Student: The target is a transposase from Alphaproteobacteria, possibly a single domain of it: MSTRAQIAIQLGPEEWAHVYVHFDGYPAHMLPALARWKPEDILSAREIRQVTPEALDCFSPPRDPRILSRPTREFAHLYMWIGCQWVHVVPQADAPGV

The starting nanobody, numbered sequentially along its chain, is: QVQLQESGGGLVQAGGSLRLSCAASGSLSSFTNWGWYRQAPGKQREFVAISVSGLNFFAGSVKGRFTISRDNAKNTVYLQMNSLEPEDTAVYYCNVIENLAQYWGQGTQVTVSA

Tutor: All the structures and changes in binding we discuss are computer predictions, not laboratory measurements.

Student: What does Gln102→Asp do in the binder's CDR3?

Tutor: It is computed to be favorable, so this mutant becomes the working design. Gln102 rests against the target's Gly83, whereas the shorter, negatively charged Asp only grazes Gly83 and Cys84. Elsewhere, binder Val52, Ile97 and Leu100 gain contacts with target Pro71, Ile82 and Gln10, respectively, while binder Ser53 loses its hydrogen bond to target Trp16. The benefit may come from the loops settling differently, since Asp itself touches so little.

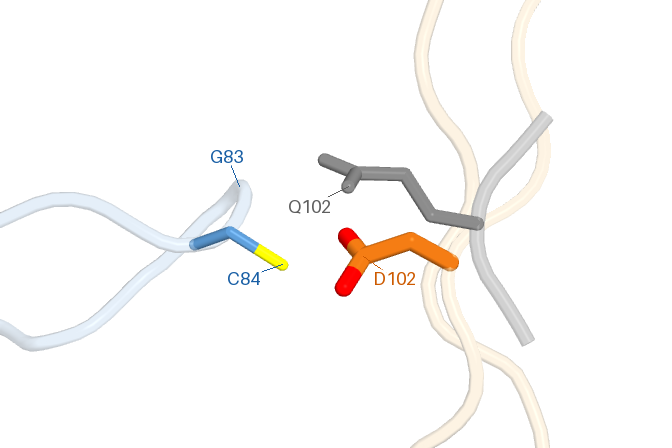
Gln102→Asp is shown near Gly83 and Cys84, with the old side chain gray, the new one orange and target residues blue. Each close-up shows one of several predicted models, with close polar atoms joined by dashes; some don't hold up in repeat predictions, and the text doesn't count them.

Student: What about Ala59→Pro in CDR2?

Tutor: The modelled interaction gets much weaker. Both residues merely brush the target's His88, but binder Phe47 loses contact with target Ile82, and binder Asn56 loses a hydrogen bond to target Gln92. Proline restricts the backbone and has no amide hydrogen. It may distort the neighboring stretch, where binder Phe58 pairs backbone to backbone with target Val90.

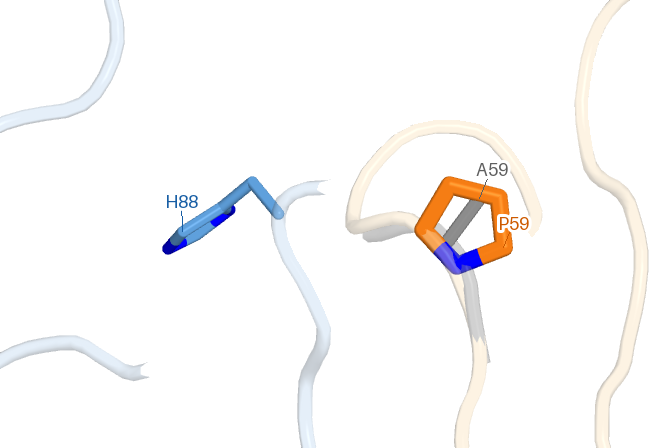
Ala59→Pro is shown beside the target's His88.

Student: Back at position 102, how does Asp102→Thr fare?

Tutor: That substitution is computed to be unfavorable. Thr has no lasting contact with the target, and binder Leu100 and Trp104 come away from target Gln10 and Gly83. The Ser53 hydrogen bond returns and binder Leu55 reaches target Pro71, but these do not compensate. Asp is preferred to both Gln and Thr, perhaps for how it positions the loop.

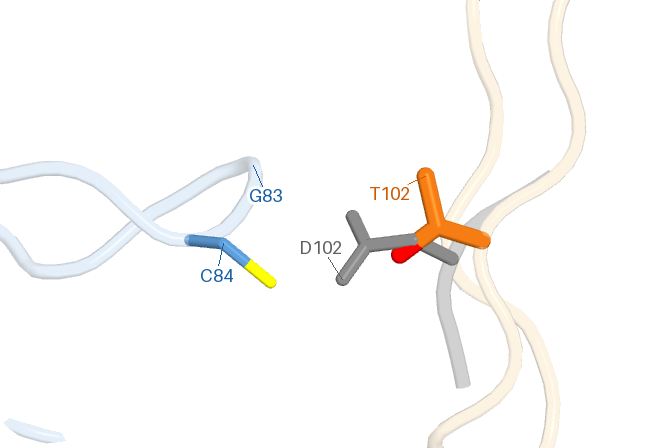
Asp102→Thr is shown near the target's Gly83 and Cys84.

Student: Suppose we make Ile50→Met in CDR2.

Tutor: The result is a far weaker modelled interaction. Ile50 lies against the target's Ile82. Met keeps that contact and also reaches target Met80, as does binder Phe57, while Trp104 leaves Gly83. Touching more residues need not mean fitting better: this hydrophobic spot may suit the compact, branched shape of Ile more than a long, flexible chain.

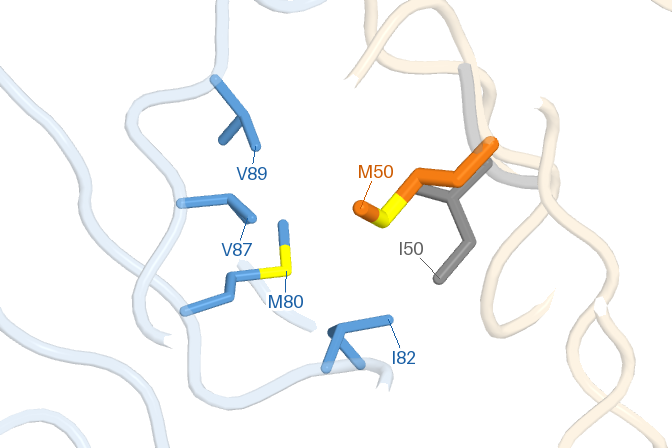
Ile50→Met is shown with the target's Met80, Ile82, Val87 and Val89.

Student: And Ile50→Pro?

Tutor: It is computed to be strongly unfavorable. The binder can no longer be placed reliably on the target, so there are no new contacts to interpret. Proline probably cannot replace Ile against target Ile82, and it may also disturb the binder strand leading into the loop.

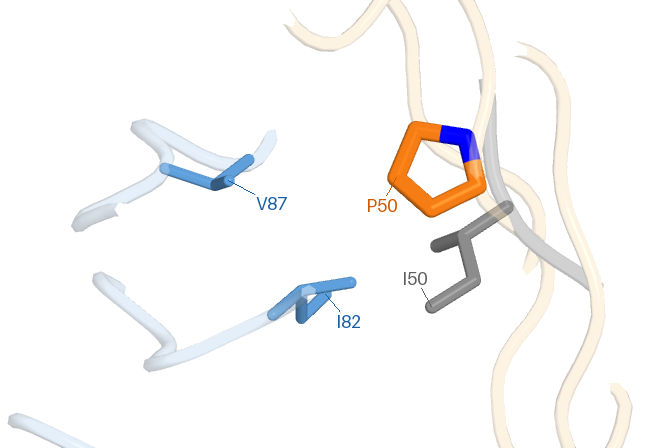
Ile50→Pro is shown with the target's Ile82 and Val87.

Student: What happens with Phe57→Ala, also in CDR2?

Tutor: The modelled interaction weakens sharply. The Phe ring nestles among the target's Pro71, Leu78, Val89 and Pro91, whereas Ala reaches only Val89. Binder Leu55 also shifts from target Arg70 to Pro71. A methyl group presumably leaves most of this hydrophobic patch uncovered.

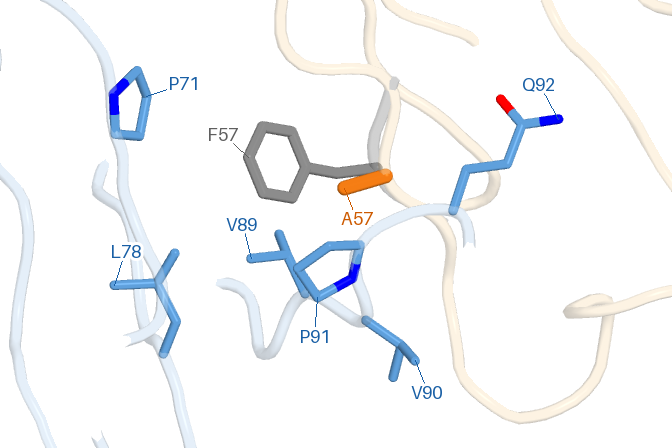
Phe57→Ala is shown among target residues including Pro71, Leu78, Val89 and Pro91.

Student: Over in CDR1, what does Phe31→Met give?

Tutor: A weaker modelled interaction. Both side chains lie against the target's Pro13 and Glu14, so the contacts alone don't explain the difference. Aromatic rings often stack well on proline, and flexible Met may be a poorer substitute for that flat surface.

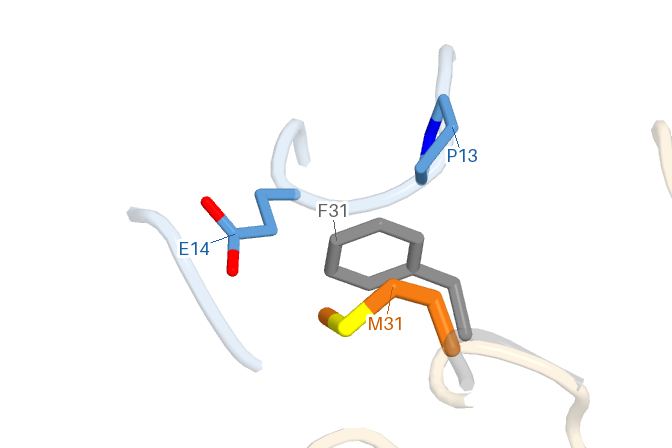
Phe31→Met is shown against the target's Pro13 and Glu14.

Student: How about Phe58→Val in CDR2?

Tutor: This one is computed to be about neutral, and the working design keeps Phe. Val preserves both the backbone hydrogen bond with target Val90 and the contact with target Gln92. Around it, some contacts form, such as binder Phe57 with target Met80, and others lapse, such as Asn56's hydrogen bond to Gln92. Position 58 seems to contribute largely through its backbone, which Val, a good strand former, can supply too.

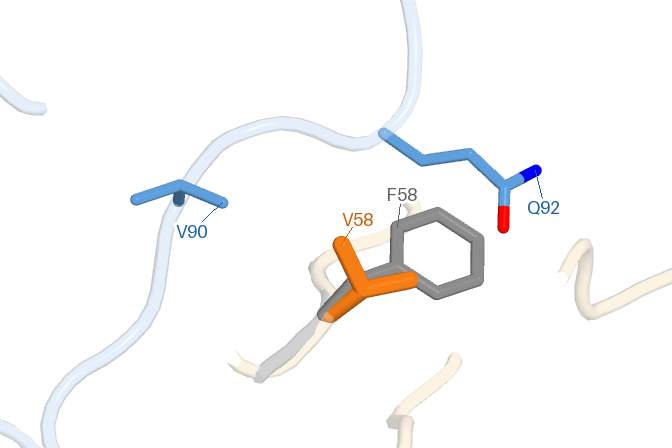
Phe58→Val is shown with the target's Val90 and Gln92.

Student: What is the outcome of Phe57→Asn?

Tutor: The substitution is computed to be highly unfavorable, and no trustworthy arrangement of the complex emerges. Asn is small and polar, so it is probably a poor partner for target Pro71, Leu78, Val89 and Pro91, the nonpolar residues that surround the Phe ring.

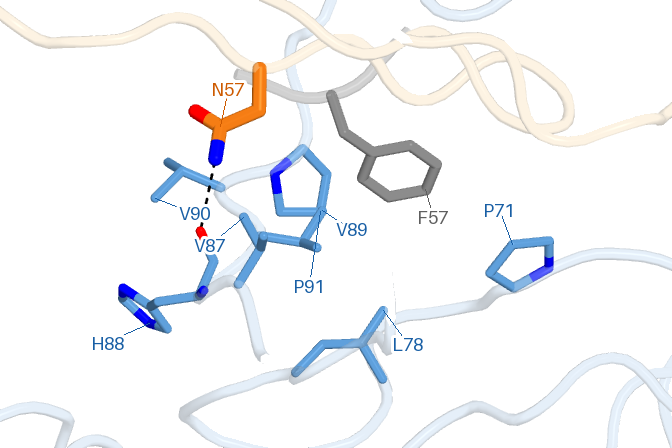
Phe57→Asn is shown among target residues including Pro71, Leu78, Val89 and Pro91.

Student: And Leu100→His in CDR3?

Tutor: The modelled interaction gets weaker. Leu100 leans on the target's Gln10 and Leu11, but His keeps no persistent hold on the target. The Phe47 contact with Ile82 and the Trp104 contact with Gly83 also go, although binder Ser53 and Leu55 pick up target Trp16 and Pro71. An aliphatic side chain appears to fit here better than a polar ring.

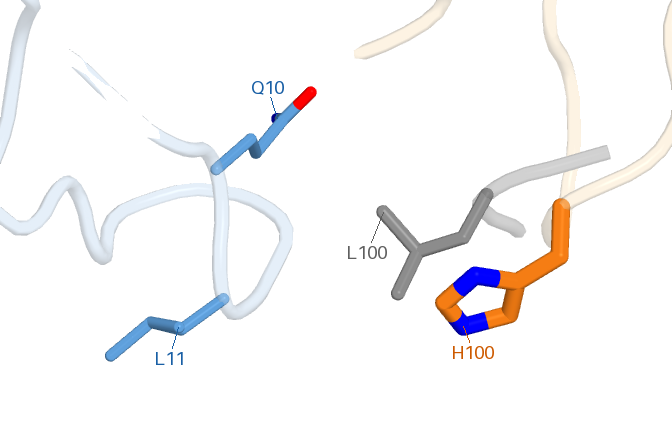
Leu100→His is shown near the target's Gln10 and Leu11.

Student: Where does Phe57→Glu leave the binder?

Tutor: With a much weaker modelled interaction and an uncertain placement on the target. Putting a carboxylate in the ring's hydrophobic site would mean stripping water from a charge, which is costly. Taken together, Ala, Asn and Glu suggest that this position needs both bulk and nonpolar character.

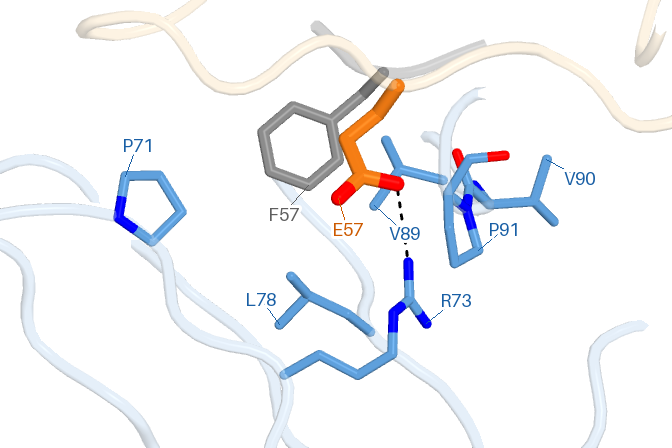
Phe57→Glu is shown among target residues including Pro71, Arg73, Leu78, Val89 and Pro91.

Student: What about its neighbor, with Asn56→Lys?

Tutor: The modelled interaction gets stronger, and Lys56 joins Asp102 in the working design. Lys retains the backbone pairing with target Gln92 and still lies against it, though Asn's additional hydrogen bond to that residue is gone. In the binder's framework, Tyr37 gains contact with target Gly83. The lost bond is evidently dispensable, and the gain may reflect a small shift in how the binder sits. No salt bridge appears that would account for it.

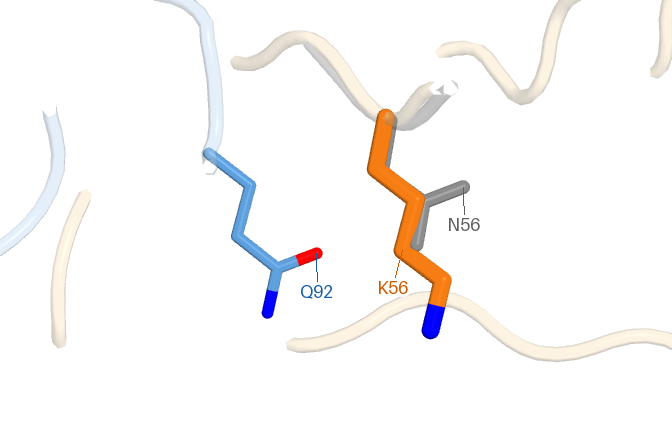
Asn56→Lys is shown beside the target's Gln92.

Student: How does Phe31→Arg do in that background?

Tutor: It is computed to be very unfavorable. Arg still touches the target's Pro13 but loses Glu14, despite their opposite charges. Binder Tyr37 also loses its hydrogen bonds to the backbone of target Ile82 and Gly83, along with its packing against Gly83. As with Met, the result points to a preference for the ring, which may help seat the rest of the binder.

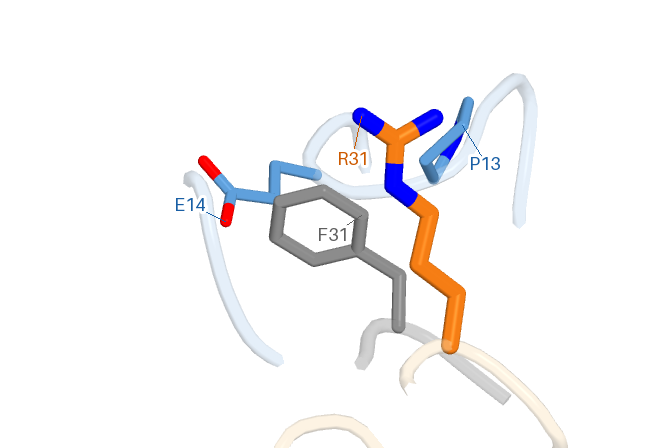
Phe31→Arg is shown with the target's Pro13 and Glu14.

Student: What follows from Leu55→Gln in CDR2?

Tutor: The modelled interaction weakens. Gln lies along the target's Arg70, as Leu does, and adds a hydrogen bond to the backbone of target Pro71, while the Tyr37 packing against Gly83 is lost. A new hydrogen bond must repay the cost of giving up bonds to water, and this one may not make up for losing Leu's nonpolar surface.

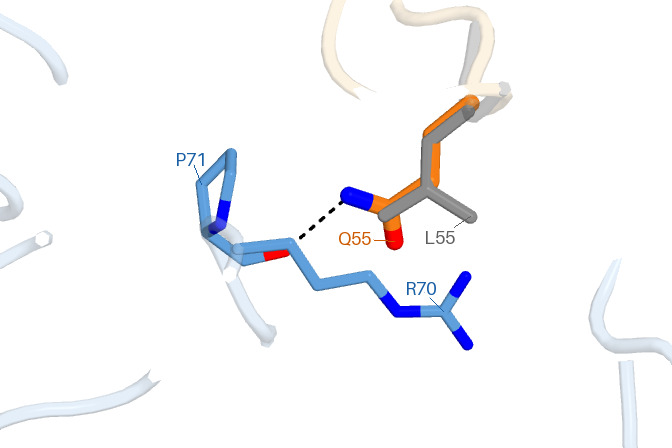
Leu55→Gln is shown with the target's Arg70 and Pro71.

Student: And if we make Lys56→Arg?

Tutor: The modelled interaction is essentially unchanged, so Lys stays. Arg keeps the backbone pairing with target Gln92 but no longer rests against that residue. The backbone bond is common to Asn, Lys and Arg, and either long, positively charged side chain seems to serve about equally well.

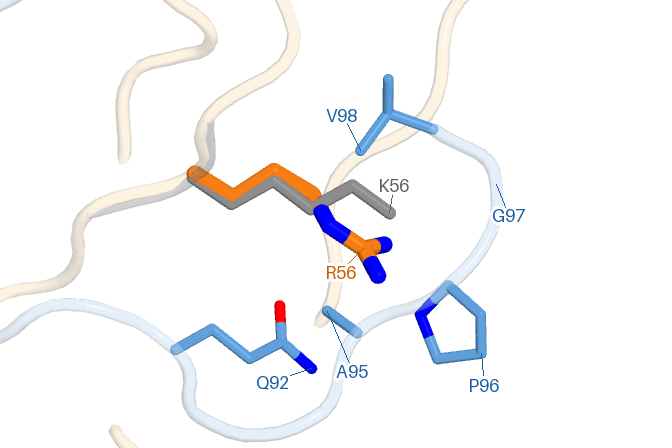
Lys56→Arg is shown with the target's Gln92 and the tail from Ala95 to Val98.

Student: What does Ile97→Thr do in CDR3?

Tutor: It is computed to be roughly neutral and is not carried forward. Ile97 touches the target's Ile82, while the smaller, more polar Thr only skims target Gln10. That hydrophobic contact apparently adds little, perhaps because binder Phe47 and Ile50 already cover Ile82.

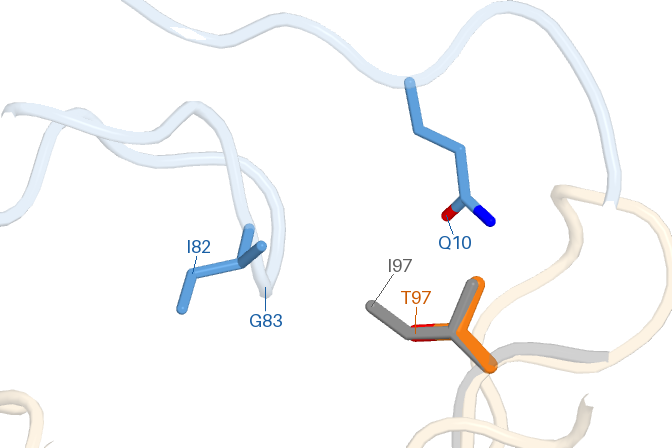
Ile97→Thr is shown near the target's Gln10, Ile82 and Gly83.

Student: And Ile97→Arg?

Tutor: The modelled interaction again holds about level, and Ile remains. Arg gives up target Ile82 and makes only glancing contact with target Gln10 and Trp81. Since a small polar residue and a large charged one are both tolerated, this position probably has room to point a side chain toward solvent.

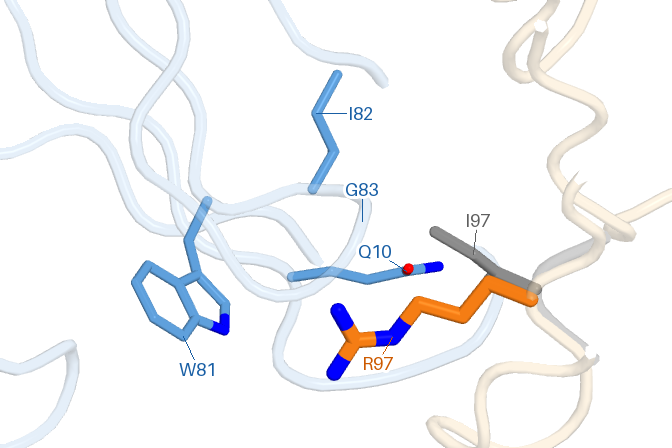
Ile97→Arg is shown near the target's Gln10, Trp81, Ile82 and Gly83.

Student: Which design comes out best overall?

Tutor: The one carrying Gln102→Asp and Asn56→Lys. Its modelled interaction is stronger than the starting nanobody's, and its interface is predicted with confidence.

Its sequence is: QVQLQESGGGLVQAGGSLRLSCAASGSLSSFTNWGWYRQAPGKQREFVAISVSGLKFFAGSVKGRFTISRDNAKNTVYLQMNSLEPEDTAVYYCNVIENLADYWGQGTQVTVSA

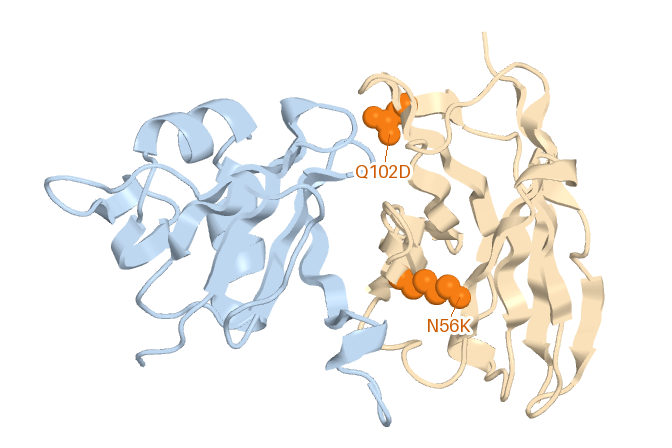
The whole final complex has the target in pale blue and the binder in pale orange, with the side chains changed by Gln102→Asp and Asn56→Lys as orange spheres.

Student: So what does this target want from a binder?

Tutor: The predictions favor well-fitted nonpolar side chains around a stretch of paired backbone. On the binder, that means a large hydrophobic residue like Phe57 against target Pro71, Leu78, Val89 and Pro91, branched Ile50 against target Ile82, and aromatic Phe31 against target Pro13 and Glu14. Leu is preferred to the polar replacements tried at binder position 55, beside target Arg70, and at 100, beside target Gln10.

Binder residues 56 and 58 supply backbone hydrogen bonds to target Gln92 and Val90. The predictions accept Lys or Arg at 56 and Phe or Val at 58, favor Asp at 102, and leave 97 tolerant. The binder's framework takes part too, with Tyr37 bonding to the backbone of target Ile82 and Gly83, and Phe47 covering target Ile82, Val87 and Val89, though neither is varied here.

The predictions argue against proline at binder position 50 or 59, small or polar residues at 57, and flexible chains in place of Phe31 or Ile50. They also give no reason to trade a well-fitted nonpolar side chain for an extra hydrogen bond or a hoped-for charge pair.